User: The target is a DUF3368 domain-containing protein from Bacteroidota.

Target sequence: MPDQEKQIEQIDWIKVKAPQDQGMIVQLLEKIGLGEAESIVLAMEEQAKYLIIDEYKGRMIADSYGIKIVGILGVLIQAKQKGAISAAKPHIDQLIEIGFRLDKKLIERVLKGLGEL

Starting nanobody, numbered sequentially: QVQLQESGGGLVQAGGSLRLSCAASGGKILLLLMGWFRQAPGKEREFVAASDYIDGSTYYADSVRGRFTISRDNAKNTVYLEMNSLKPEDTAVYYCAASDNNLRPLSRPENVNFWGQGTQVTVSS

This is the structural model for those sequences.
């Protein structure tokens, strides 16, 4: 995790920013994890077109603020279930390689549910 | 082809408890969202609770928060609703609900892909 974070910061098409509204982050932490709370606050501060968020409670909160969302893990699961891809694992590995931060516990749960562990 | 089968409904006194179960069968589809709606006579079907497969998170309607607990056994493809401190206004037909995607919230009934047949819960004074 720490080594991946440092590598991501050196990728020129990815910018790492911290949200500034700490009070809102604290309020959201009562409902969701730190990463989701920071992502939602940052999306509002930057007026992002899309927020990538896979956790359901975080998506519901983001939706309530009018933030458009994309769930990458959910999309890959749907693609496999519809036969558009044969396996999710290679695509997840590729996303990680290009710099996406995906929670290892979520990846493990998804792959286990798809029979790819 | 996915079929949802509820069980555990019945008659209970106010302040009592009930546990509903919903087992999913008949499909190879991973159900990303599973949860519960309810419908009282003469009212629209309303969201009760949901559980997300990916992160294990749960969400509740405000009217049941703190009294109801949703849980999920992924090995059995089963979702549970533990209902405590029941009130007469909780009387309704409870429907199991599921979706094969989690891009849209289960709290809106138009996002539900699969419905159970429902189980009656009656809470008497």

Structures and outcomes alike are computed rather than measured, so anything said about binding is a prediction.

What happens with G56->P and S57->L in the binder's CDR2, plus L106->Q in CDR3?

Expert: The variant underperforms in silico. Neither it nor the starting design has a reliable pose, so contacts cannot explain the difference. The start remains the baseline.

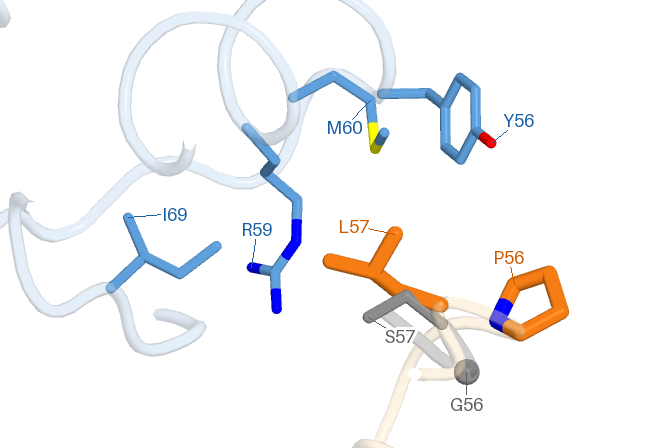
S57->L and G56->P near target Y56, R59 and M60, with the old binder laid onto the new pose, old side chains gray, new ones orange and target residues blue. In every panel, a dashed line is a polar contact in that particular model; a bond that most other predictions lack is treated as absent in the text.

User: What about L30->I in CDR1 with L103->F in CDR3?

Expert: The modelled interface improves, and a credible pose appears. Binder I30 rests against the target's helical residues I77, Q81 and L114, and its backbone hydrogen-bonds to Q81. Binder F103 covers target V70 and V75. Both side chains plausibly suit these largely nonpolar patches, though neither can take the credit alone. This becomes the baseline.

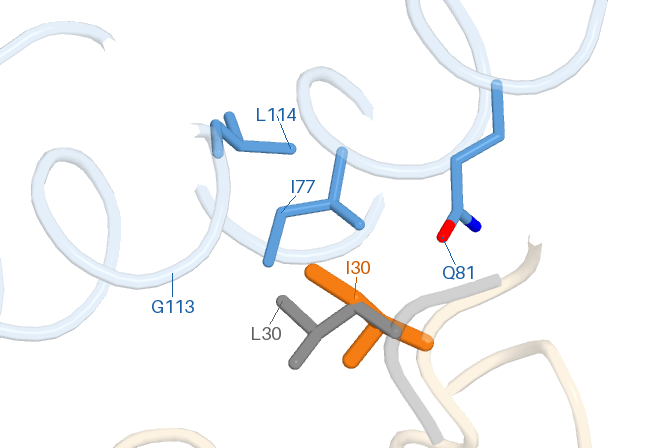
L30->I beside target I77, Q81 and L114.

User: And reversing one with I30->L, alongside I54->L and D55->F in CDR2?

Expert: The calculation disfavors this, and the pose becomes uncertain. In the baseline, binder I54 nestles among target L73, I77, L106 and V110, while binder D55 hydrogen-bonds to the backbone of target Y56. Leucine branches differently from isoleucine and phenylalanine cannot make that bond, so shape or polarity could be responsible. The baseline stays.

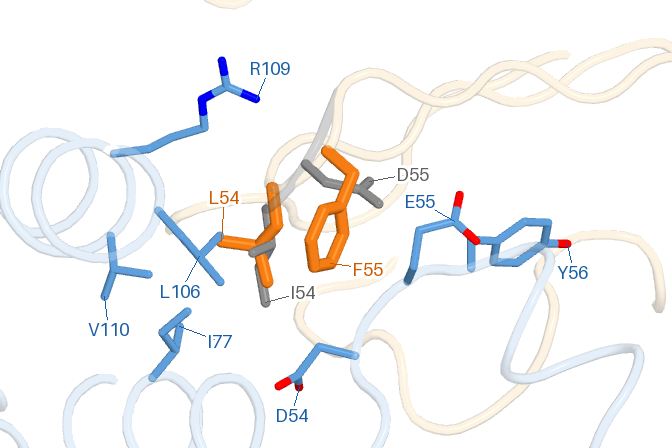
I54->L and D55->F near target E55, Y56, I77 and L106.

User: How do D55->S, G56->T and N102->M fare?

Expert: They are predicted to bind much more weakly, with no dependable pose, and are dropped. Serine removes a negative charge near target E55, but may not reproduce the aspartate's hydrogen bond. Binder G56, which only grazed target R109, may provide loop flexibility, and N102 in CDR3 lay against target R59. Any of these losses could matter.

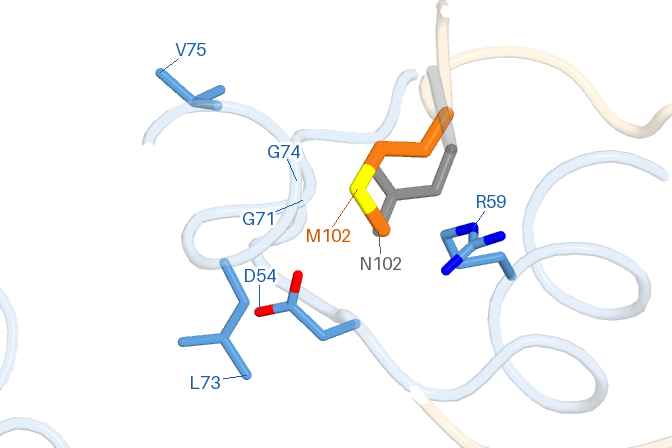
N102->M near target R59, G71 and G74.

User: What do I29->T and L33->E in CDR1 do with D52->F in CDR2?

Expert: Together they outperform the baseline in silico and replace it. Binder E33 keeps leucine's contact with target Y56 and adds a hydrogen bond to it. F52 gives up aspartate's salt bridge to target R59 but lies against both Y56 and R59, a reasonable setting for an aromatic ring. T29 mostly withdraws from target Q81.

Elsewhere, binder Y53 gains a hydrogen bond from its backbone to target R109, N102 gains one to the backbone of target G71, and D55 no longer crowds target E55. These gains may outweigh the lost contacts.

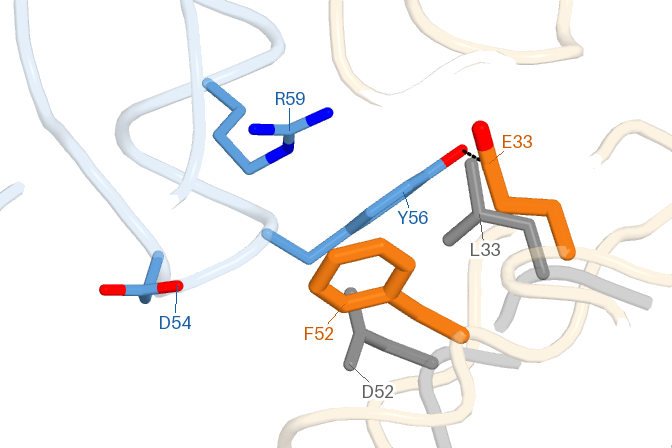
D52->F and L33->E beside target Y56 and R59.

User: Next, Y59->I in CDR2 with L106->M and S107->V in CDR3?

Expert: The modelled interface improves greatly, making this the baseline. Binder I59 touches target Y56 and M60, as the tyrosine did, and V107 touches M60, as the serine did. Binder 106 goes from brushing target Y56 to having no stable partner. Branched nonpolar side chains may fit better around the methionine, but such similar contacts do not explain so large a gain.

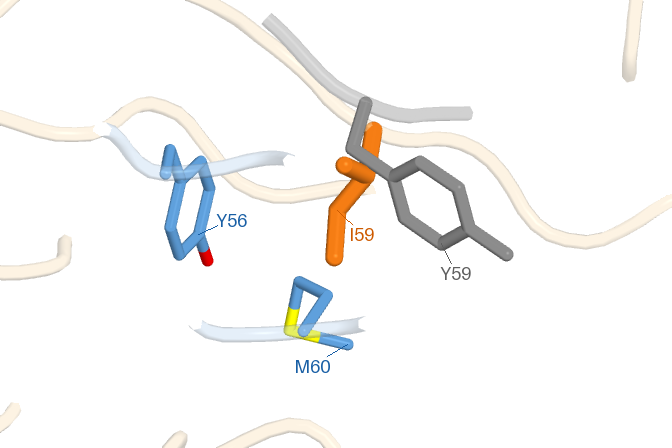
Y59->I beside target Y56 and M60.

User: What if D55->I is combined with D100->Y and F103->W in CDR3?

Expert: By the model, this is far less likely to bind, and its pose is unreliable. Isoleucine cannot make binder D55's side-chain hydrogen bond. D100 was bonded through its backbone to target Q78, and F103 sat on target V70, so larger rings might disturb that loop's fit. The baseline is unchanged.

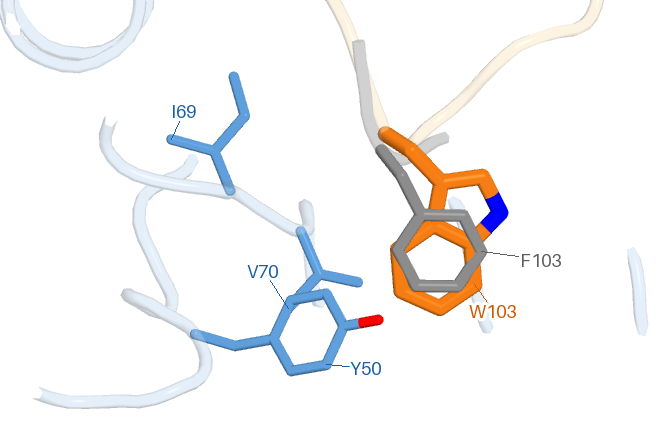
F103->W near target Y50, I69 and V70.

User: How about E33->L, I54->L and D55->F?

Expert: The calculation strongly disfavors them, and no convincing pose remains. Binder E33 and D55 both hydrogen-bonded to target Y56, which their nonpolar replacements cannot do, and I54 was seated among target L73, I77 and L106. Losing polar anchors while reshaping a hydrophobic one is a plausible cause. None carries forward.

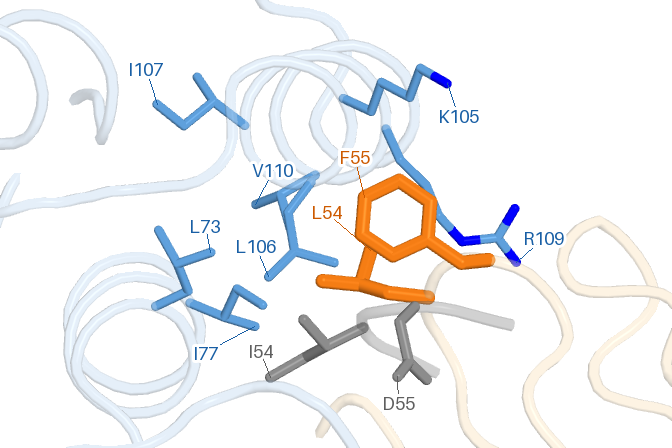
I54->L and D55->F near target L73, I77 and L106, with the variant laid onto the earlier design's pose.

User: And T29->Q, I59->T and N102->W?

Expert: The modelled interface deteriorates sharply, so the baseline holds. Binder Q29 makes fuller contact with target Q81, but T59 loses target M60. W102 keeps backbone bonds to target R59 and G71, yet extends to V75 and Q78, whereas asparagine lay close against G71 and G74. Binder I54 also loses target I77. The bulky ring may displace its neighbors, or the lost M60 contact may be what counts.

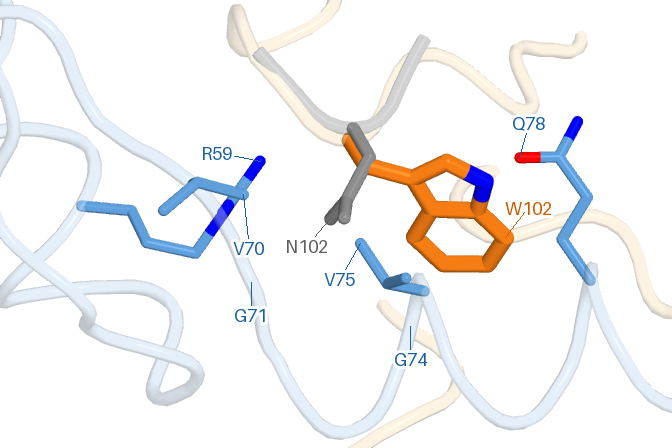
N102->W beside target G71, G74, V75 and Q78.

User: What does the step with A50->S and F52->V in CDR2 give?

Expert: Predicted binding is weaker, and the edits are discarded. Binder S50 loses alanine's contact with target Y56, while V52 keeps Y56 but no longer reaches R59. Binder D55 also ends up near the like-charged target E55. Thinner coverage of Y56 and R59 may be the cost, despite small gains elsewhere.

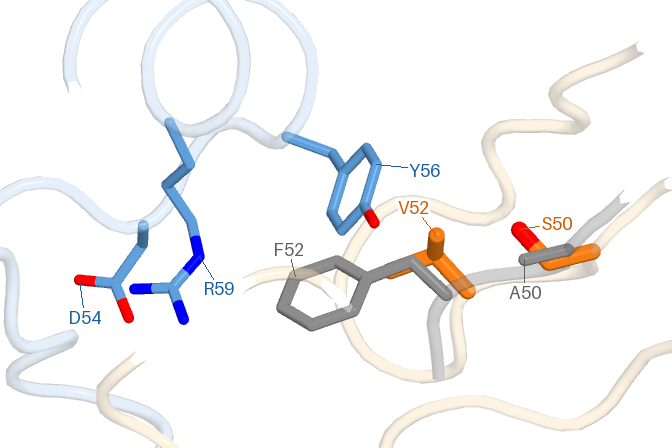
F52->V and A50->S near target Y56 and R59.

User: What about I54->M with F103->W?

Expert: This pair underperforms badly in silico and is not kept. Binder M54 retains target L73, I77 and L106 and adds V110, but the backbone hydrogen bond to R109 disappears. W103 leaves target V70 and only skims R59 and I69. Flexible methionine may position the backbone less well, and tryptophan may be too large for phenylalanine's spot.

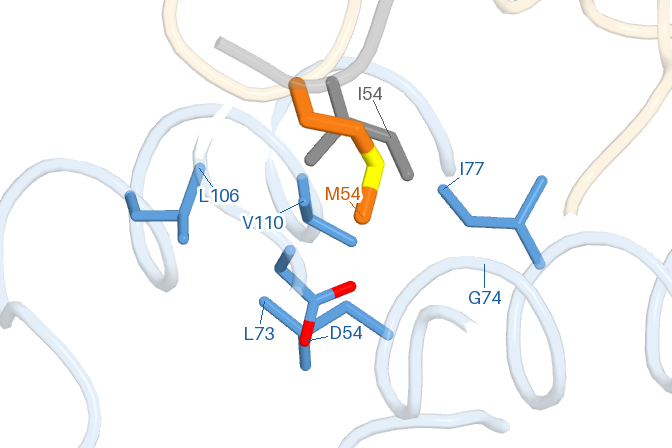
I54->M among target L73, I77, L106 and V110.

User: And I54->M paired with F52->I?

Expert: It too is predicted to bind far more weakly than the baseline, which stands. Binder M54 again lacks the bond to target R109, and here loses L106 as well. I52 touches target Y56 but misses R59. A new salt bridge from binder R104 to target D63 apparently cannot compensate.

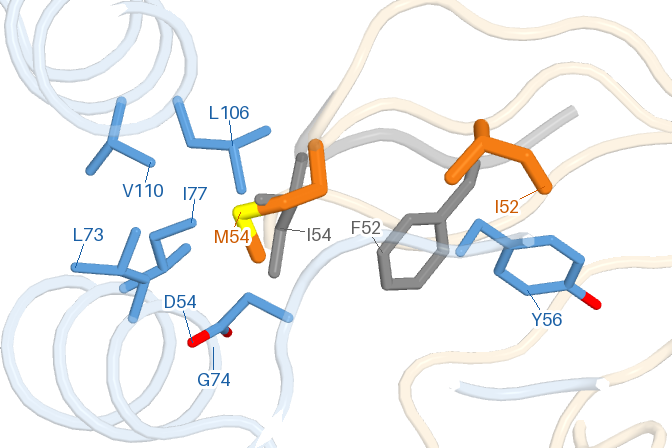
I54->M and F52->I near target Y56, L73 and I77.

User: How do F52->L, Y53->F and D55->N come out?

Expert: The model rates binding as much less likely, and the pose shifts. Binder L52 trades target R59 for D54. At binder 53, contact with target I77 and the backbone bond to R109 give way to contact with L106. N55 bonds to the backbone of target D54 instead of Y56. Modest substitutions together seem to move CDR2 out of register, so the baseline remains.

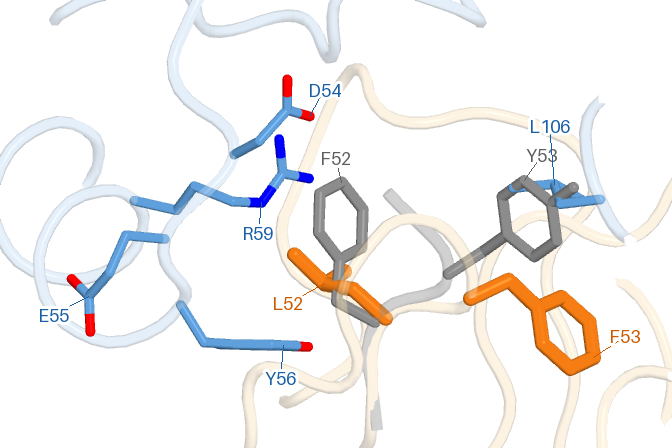
F52->L and Y53->F near target D54, Y56 and L106, with the old binder laid onto the new pose.

User: What happens with A50->L, F52->W and F103->L?

Expert: Predicted binding is essentially unchanged, so the baseline is retained. Binder L50 still touches target Y56, and L103 still touches V70. W52 spans target Y56 and R59 as phenylalanine did, adding a hydrogen bond to the backbone of D54. These positions seem to tolerate changes that preserve their partners, although gains and losses could be cancelling.

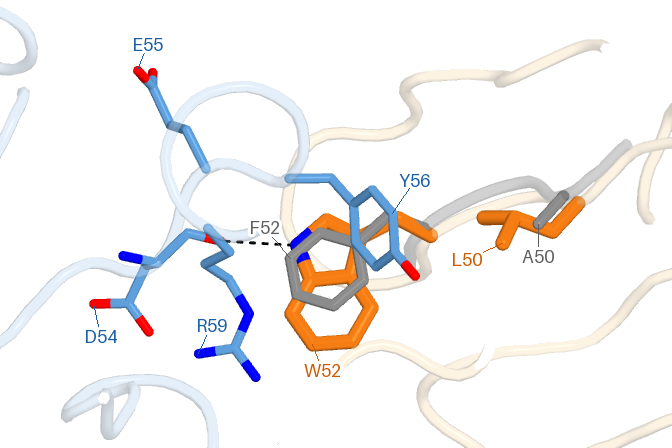
F52->W and A50->L beside target D54, Y56 and R59.

User: And Y53->L, I54->L and T58->E, all in CDR2?

Expert: The modelled interface deteriorates severely, and they are set aside. Binder L53 loses target I77, L54 keeps only I77 from its hydrophobic cluster, and both backbone bonds to target R109 vanish. Binder 58 has no lasting contact either way, which suggests the damage lies at 53 and 54.

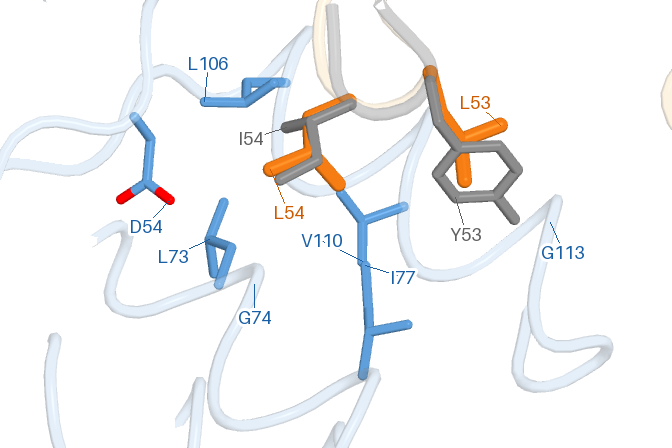
I54->L and Y53->L near target L73, I77 and L106.

User: What about F52->D with G56->E?

Expert: The calculation disfavors the pair, leaving the baseline in place. Binder E56 forms a salt bridge with target R109, but Y53 loses its backbone bond to that arginine. D52 touches target Y56 without recovering its earlier salt bridge to R59. The new charge pair seems not to repay these losses.

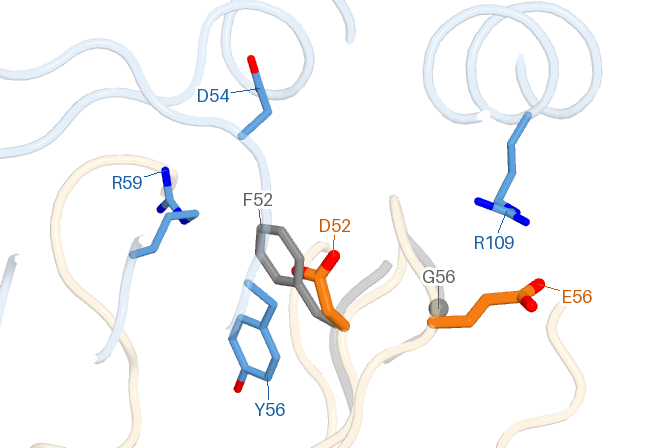
F52->D and G56->E near target Y56, R59 and R109.

User: Which design is best overall, and what does this target want?

Expert: The design from step six, which the calculation strongly favors over the start and places with confidence. It carries I29->T, L30->I, L33->E, D52->F, Y59->I, L103->F, L106->M and S107->V.

Its sequence: QVQLQESGGGLVQAGGSLRLSCAASGGKTILLEMGWFRQAPGKEREFVAASFYIDGSTIYADSVRGRFTISRDNAKNTVYLEMNSLKPEDTAVYYCAASDNNFRPMVRPENVNFWGQGTQVTVSS

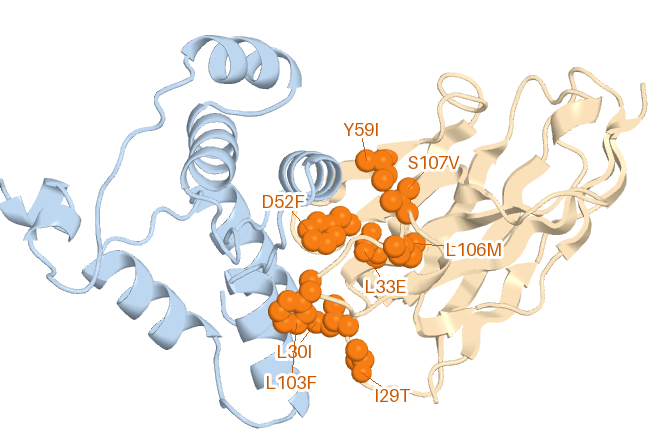
The whole final complex, with the target pale blue, the binder pale orange and side chains that differ from the start as orange spheres.

Because edits always come in groups, each position's preference is an inference. The predictions favor close nonpolar packing on the target's helices: binder I30 against I77 and Q81, Y53 against I77, and I54 among L73, I77 and L106, with the backbones of 53 and 54 bonded to target R109.

Around target Y56, they favor an aromatic at binder 52 that also reaches R59, nonpolar contact from 50, and hydrogen bonds from binder E33 and D55. Target M60 suits nonpolar neighbors, here binder I59, P105 and V107. In CDR3, the favored design also has compact, polar N102 against target G71 and G74, F103 on V70 (leucine appears tolerated), a backbone bond from D100 to target Q78, and a salt bridge from R108 to target D63.

The predictions disfavor variants with leucine or methionine at binder 54, a replacement for D55, a smaller side chain in place of F52, or tryptophan at 102 or 103. They also argue against gaining a salt bridge at the expense of close packing and backbone hydrogen bonds.